Q: Which surface of the target does this nanobody cover? The target is a GNAT family acetyltransferase from Staphylococcus aureus.

Its sequence is: MENIEHNYLNNGGQFWLAINNHQNIVGTIGLIRLDNNMSALKKMFVDKGYRNLKIGKKLLDKVIMTCKEQNIDGIYLGTIDKFISAQYFYSNNGFREIKRGDLPSSFPKLDVDNRFYYRNLKD

The starting nanobody is: QVQLQESGGGLVQAGGSLRLSCTTSGFISELDTISWFRQAPGEEREFVGAIILYIDYTDYADSVKGRFTISRDNAKNTFYLQMNSLKTEDTAVYYCAKAPRLTLSYRAEDWDYWGQGTQVTVSS

Predicted structure:
């Protein structure tokens, strides 16, 4: 069973690591704070040999739990259209697609991203 | 083929500071990990610290935590080990190493590419 560690970066960002029994990192997920109690997901990675949705879902569930504890109201993310499995993953986990124009101005720009998602955490 | 070369070693008095450099040749992927190890005479290589490039995360052995800092020059293929508050027990040959994966392993055998080493001597 992979262990999930939660850590903070010096710049105020947060990250989670899925670590196997050999101390290899088989998954990552990062979160940054945005204006107005919002956040952005960054650096979602699952190792090729571990690409079942359970590692990704476990990482995302930890992020969501932490967001609720920290009173973060929502999570934005960007991805690219050729990553079809990522798009299904987010849709199956309470995210809905939004337009680029719906992103808050504090959302970091990435030149390659062309699909955007949002999950509301208020309730 | 990736090559690693350390520099910046030398003689320093206890309590002093020294910065080591690790220059890499060839392509370094964001999914690579860079580490520092050290070896005192008659001992095995000991983990000092690592940087996980993908998330810009550093981890350190307990014996050096708070005194040593790993950083990267984004414009160059160069990584640094800043060593402060040096002690005589820090005397060793220092090596940089690379693994083509994200890893926090403290075991030298889990690292694929190694530099030649640079001597650090801390006098009392």
């Amino acid at each position: 069973m992979e262990n999930i560690e939660h850590n903070y970066l010096n710049n105020g960002g947060q990250f989670w690591l899925a670590i196997n029994n050999h101390q290899n990192i088989v998954g990552t997920i990062g979160l940054i704070r945005l204006d107005n109690n919002m956040s952005a997901l960054k650096k979602m990675f699952v190792d090729k040999g571990y690409r079942n949705l359970k590692i990704g879902k476990k990482l995302l569930d930890k992020v969501i739990m932490t967001c609720k504890e920290q009173n973060i109201d929502g999570i934005y993310l960007g991805t690219i259209d050729k990553f079809i499995s990522a798009q299904y993953f987010y849709s199956n986990n309470g995210f809905r697609e939004i337009k680029r124009g719906d992103l808050p101005s504090s959302f970091p720009k990435l030149d390659v991203d062309n699909r955007f998602y949002y999950r509301n955490l208020k309730d | 083929q990736v090559q690693l070369q350390e520099s910046g070693g030398g003689l320093v008095q206890a309590g002093g500071s020294l910065r080591l450099s690790c220059t890499t040749s060839g392509f370094i992927s964001e999914l690579d990990t860079i580490s520092w190890f050290r070896q005192a005479p008659g001992e095995e290589r000991e983990f000092v610290g690592a940087i996980i490039l993908y998330i810009d995360y550093t981890d350190y052995a307990d014996s050096v935590k708070g005194r040593f800092t790993i950083s990267r020059d984004n414009a160059k293929n160069t990584f640094y080990l800043q060593m402060n508050s040096l002690k005589t027990e820090d005397t060793a040959v220092y090596y940089c190493a690379k693994a083509p994966r994200l890893t926090l392993s403290y075991r030298a055998e889990d690292w694929d590419y190694w530099g030649q080493g640079t001597q650090v001597t801390v006098s009392s």

A: It covers several strands and neighbouring loops. The binder's CDR2 lies against target N7, F15, L17, I25, T28, K43 and F45. CDR3 runs along target Q23 to I25 and reaches F45, which CDR1 also touches. Numbering is sequential along each chain, with no antibody scheme. All structures and binding effects here are computed, not measured. Each variant is made from, and compared with, the best design so far, called the template.

Q: In CDR3, binder L102 rests against target I25 and F45, and its backbone hydrogen-bonds to that of I25. What does L102→I do?

A: It is predicted to be severely damaging, and no reliable binding pose emerges. Isoleucine is the same size as leucine, so shape is the likely problem: branching next to the backbone may crowd the pairing with target I25.

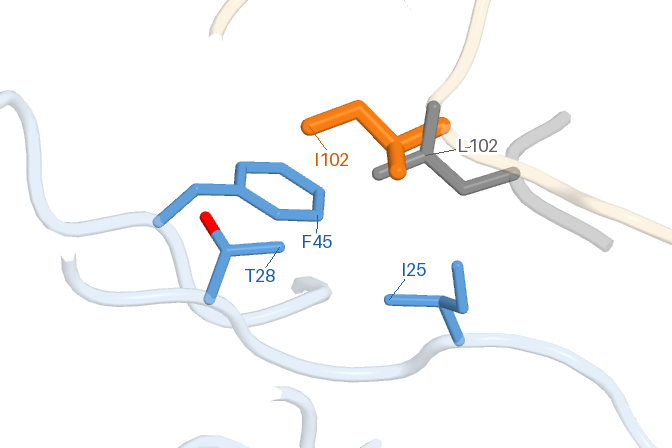
Binder L102→I is shown with the old side chain gray, the new one orange, and target I25, T28 and F45 blue. Throughout, dashed lines are the polar contacts of just the one model drawn; some don't hold up in repeat predictions, and the text doesn't count them.

Q: Binder D56, in CDR2, only grazes target L9. What about D56→L?

A: The prediction is heavy damage, with the nanobody's placement left uncertain. So faint a contact does not explain this. The aspartate may help to shape its own loop.

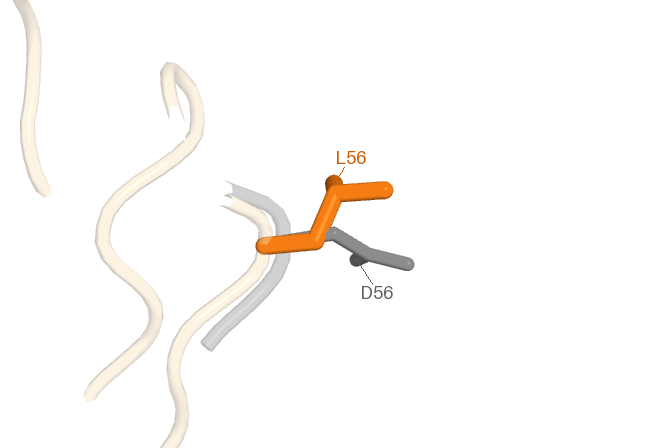
Binder D56→L is overlaid on the template's pose, with no target residue close enough to draw.

Q: Does L102→Y suit the binder leucine's place against target I25 and F45?

A: Tyrosine is predicted to be very damaging, and the variant has no dependable pose. A rigid ring with a polar tip probably fits poorly where the two backbones come together.

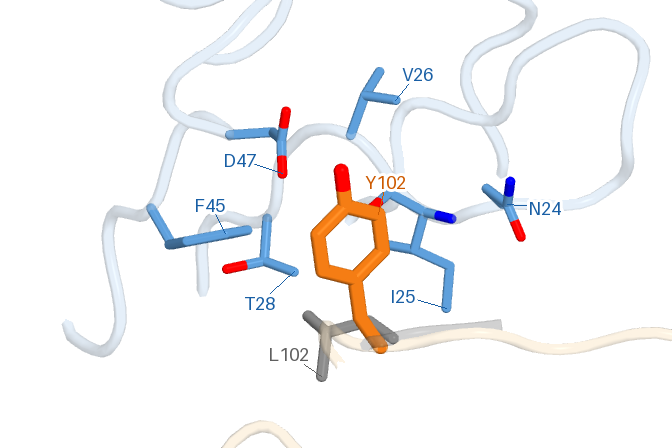
Binder L102→Y is overlaid on the template's pose near target I25, T28 and F45.

Q: Binder I55, in CDR2, nestles against target F15, L17 and T28. How does I55→D fare?

A: This substitution is predicted to be strongly damaging, leaving no convincing complex. These strand residues form a largely hydrophobic patch, where a carboxylate would probably shed its water and get little in return.

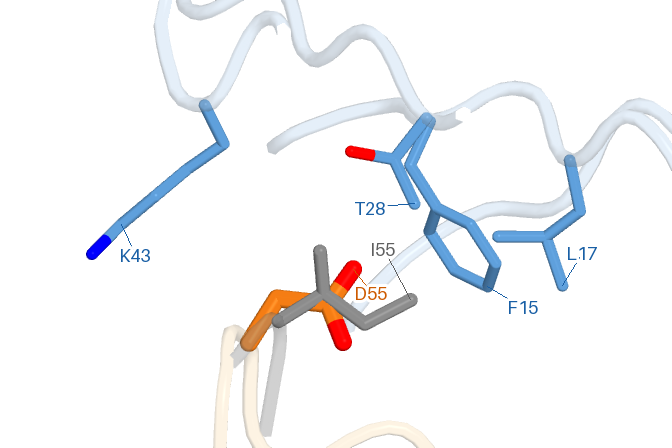
Binder I55→D is overlaid on the template's pose near target F15, L17, T28 and K43.

Q: Next door, binder Y54 lies against target K43 and F45. What happens with Y54→T?

A: Severe damage is predicted, and the binding mode becomes unclear. Threonine is probably too short to replace a ring that can cover both the phenylalanine and the hydrocarbon stem of the lysine.

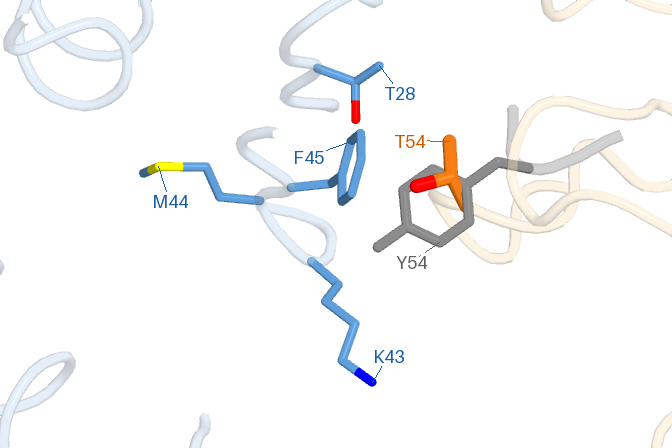
Binder Y54→T is shown with target T28, K43, M44 and F45.

Q: And Y54→R, at the same contact with target K43 and F45?

A: It too is predicted to be highly damaging, with no trustworthy pose. Arginine has the reach, but it lacks the aromatic ring and would bring a positive charge near target K43, which may repel it.

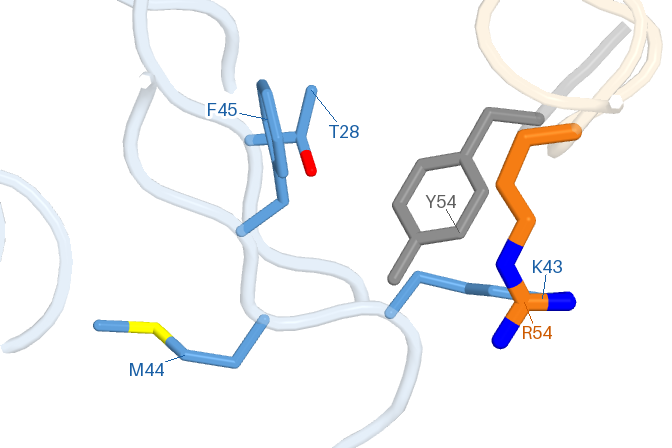
Binder Y54→R is overlaid on the template's pose near target T28, K43, M44 and F45.

Q: In CDR3, binder T103 hydrogen-bonds to the backbone of target Q23 and to N24, and also leans on N24. What is the effect of T103→R?

A: The change is predicted to be very damaging, and the nanobody cannot be placed with confidence. Threonine holds a hydroxyl close to its own backbone, and a long arginine is unlikely to reproduce those short-range bonds.

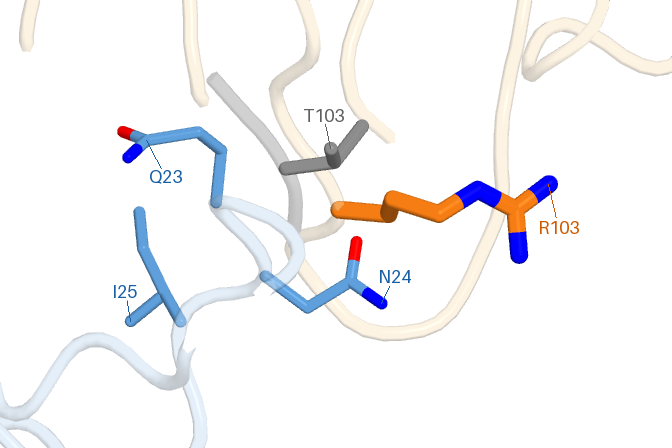
Binder T103→R is overlaid on the template's pose near target Q23, N24 and I25.

Q: Binder S105, further along CDR3, brushes target H22 and Q23. What does S105→G give?

A: It is predicted to be advantageous, and this variant becomes the template. The glycine keeps only a faint contact with target Q23, so contacts do not account for the gain. Its backbone freedom may let CDR3 settle with less strain.

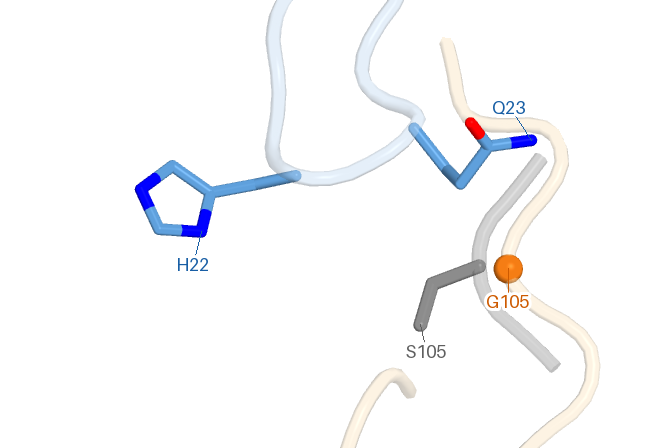
Binder S105→G is shown with target H22 and Q23.

Q: Binder L104 sits against target I25 and makes a backbone-to-backbone hydrogen bond with Q23. How does L104→I compare?

A: It is predicted to be damaging, so leucine stays. Isoleucine keeps both contacts and adds target I19, while binder R101 gains a hydrogen bond to target N24. These additions leave the result unexplained, though branching beside the paired backbone may introduce strain.

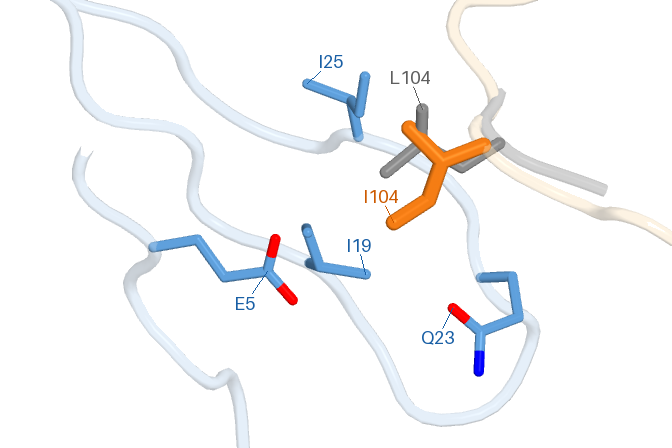
Binder L104→I is shown with target E5, I19, Q23 and I25.

Q: Binder Y106, also in CDR3, has no lasting contact with the target. What about Y106→R?

A: This one is predicted to be advantageous, and it joins G105 in the template. Arginine makes no consistent contact either. However, binder L104 now reaches target I19, and binder I55 regains its starting contact with target T28. The benefit may be indirect, through a shift in how the loops sit.

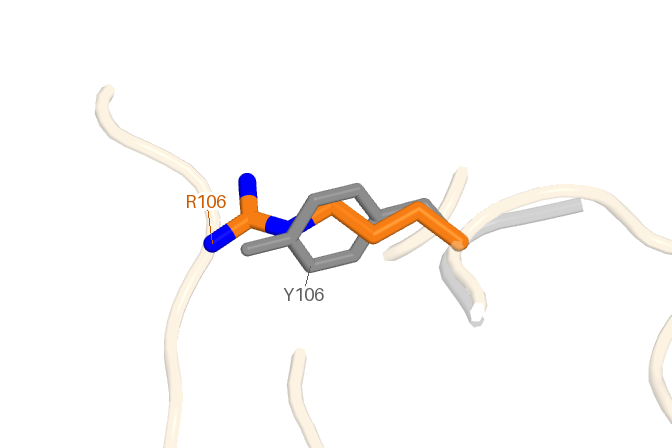
Binder Y106→R is shown with no target residue close enough to draw.

Q: Binder R101, in CDR3, just skims target N24. What follows from R101→G?

A: The predicted effect is severely damaging. Glycine has no stable contact with the target, and binder T103 stops resting on target N24. Extra flexibility at this point may loosen the stretch of CDR3 that pairs with the target.

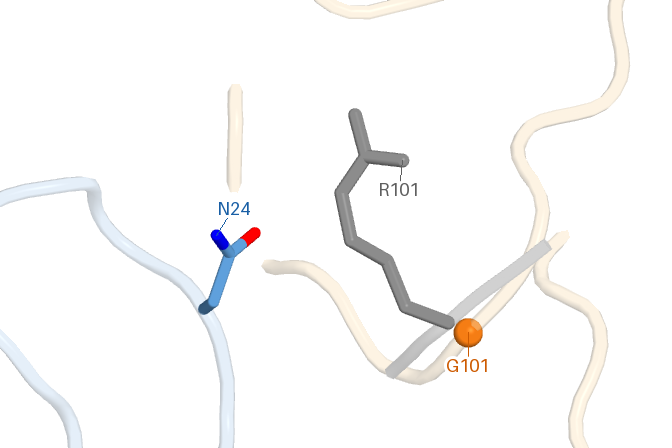
Binder R101→G is shown with target N24.

Q: Binder L102 still bonds to the backbone of target I25 and touches I25 and F45. How does L102→W do?

A: Tryptophan is predicted to be highly damaging. It keeps those contacts and adds target T28, and binder Y54 gains a backbone hydrogen bond to target K43. But binder L31 and Y54 both lose their packing against target F45, and binder I55 comes off target T28. The bulky ring appears to displace its neighbours.

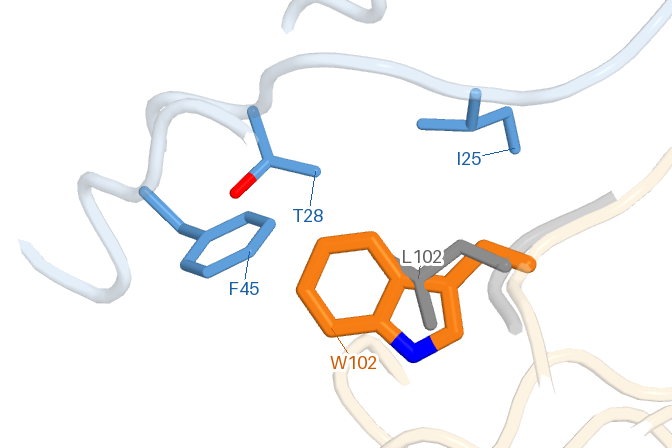
Binder L102→W is shown with target I25, T28 and F45.

Q: In this template, binder I52 of CDR2 makes only light contact with target I25. What does I52→W do?

A: Heavy damage is predicted. Tryptophan touches target I25 just as lightly, and binder T103 no longer presses on target N24. The added bulk may disturb the adjacent CDR3 without covering useful surface.

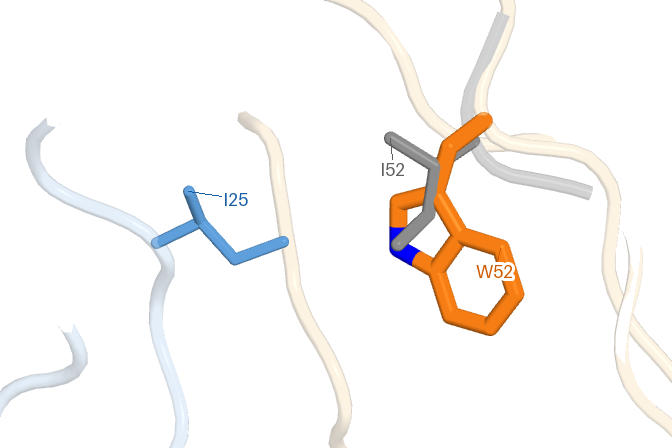
Binder I52→W is shown with target I25.

Q: What about L102→M, where the binder's leucine meets target I25 and F45?

A: Methionine is predicted to be advantageous and enters the template. It preserves both contacts and the backbone bond to target I25, and also reaches target T28. Tryptophan reaches that residue too, but a slim, flexible chain can apparently do so without dislodging its neighbours.

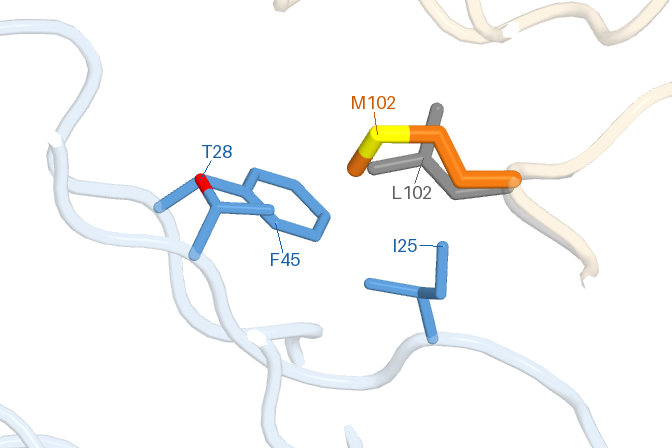
Binder L102→M is shown with target I25, T28 and F45.

Q: With binder M102 lying against target I25, T28 and F45, what happens on M102→D?

A: That is predicted to be severely damaging, and no reliable pose remains. Aspartate is short and charged, so it probably gives up the packing and pays a cost for entering a mostly nonpolar site.

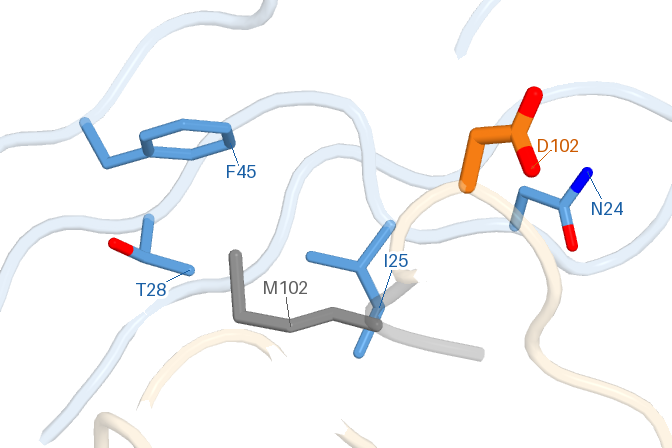
Binder M102→D is overlaid on the template's pose near target N24, I25, T28 and F45.

Q: Binder T103 still hydrogen-bonds to target Q23 and N24. How does T103→R fare in the present template?

A: Once again it is predicted to be very damaging. This time there is a modelled pose, in which arginine lies against target N24 but makes neither hydrogen bond. That supports the idea that those bonds are threonine's main contribution.

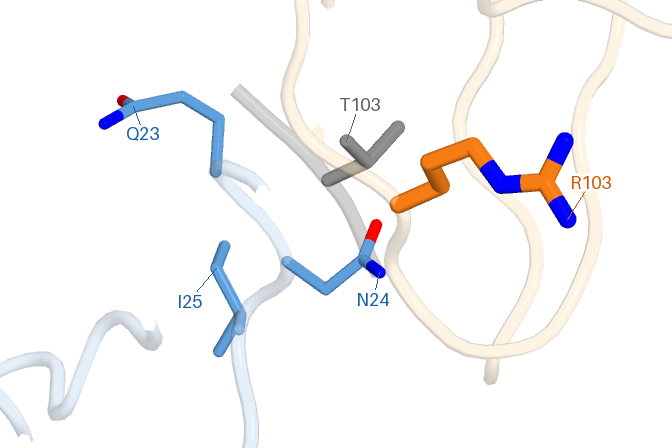
Binder T103→R is shown with target Q23, N24 and I25.

Q: Binder Y54 remains against target K43 and F45. What is the result of Y54→F?

A: It is predicted to be tolerated, with essentially no change, and the template keeps tyrosine. Phenylalanine holds both contacts and adds a backbone hydrogen bond to target K43. Set beside the threonine and arginine variants, this suggests that the ring matters and the hydroxyl is dispensable.

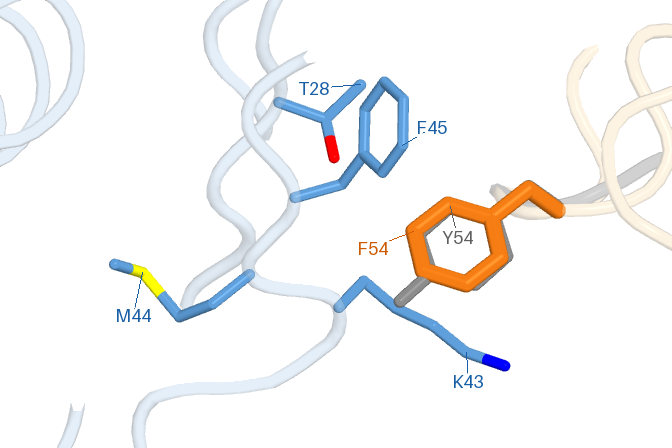
Binder Y54→F is shown with target T28, K43, M44 and F45.

Q: Which design is best overall?

A: It is the one carrying L102→M/S105→G/Y106→R, which is predicted to be far better than the start and has a confidently modelled interface.

Its sequence is: QVQLQESGGGLVQAGGSLRLSCTTSGFISELDTISWFRQAPGEEREFVGAIILYIDYTDYADSVKGRFTISRDNAKNTFYLQMNSLKTEDTAVYYCAKAPRMTLGRRAEDWDYWGQGTQVTVSS

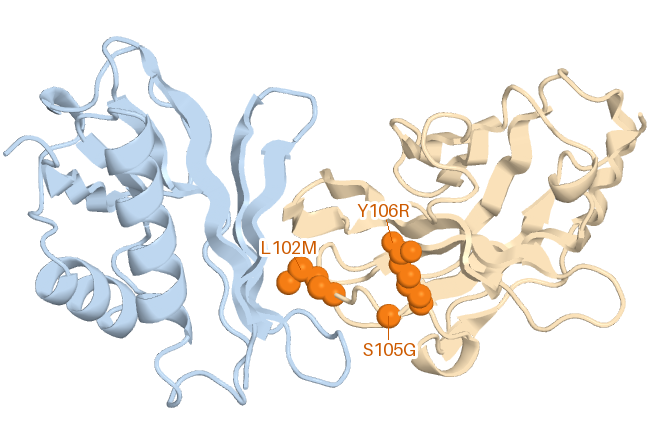
The whole final complex is shown with the target pale blue, the binder pale orange and the side chains of L102→M/S105→G/Y106→R as orange spheres.

Q: What does this target want from a binder?

A: The predictions favor a CDR3 whose backbone pairs with target I25 and Q23 through binder positions 102 and 104, with T103 hydrogen-bonding between them. At 102 they favor a slender, flexible hydrophobic side chain, methionine ahead of leucine, against target I25, T28 and F45. At 104 they prefer leucine to isoleucine. In CDR2 they favor an aromatic ring at 54 against target K43 and F45, and hydrophobic I55 on target F15, L17 and T28. Binder L31 on target F45 and binder Y57 on target N7, L9 and F15 add packing, though no variant tests them.

At the margins, the predictions favor binder G105 and R106, and keeping I52, D56 and R101 despite their sparse contacts. On the binder, they argue against aspartate at 55 or 102, isoleucine or large rings at 102, tryptophan at 52, threonine or arginine at 54, and trading the hydrogen bonds of T103 for the length of arginine.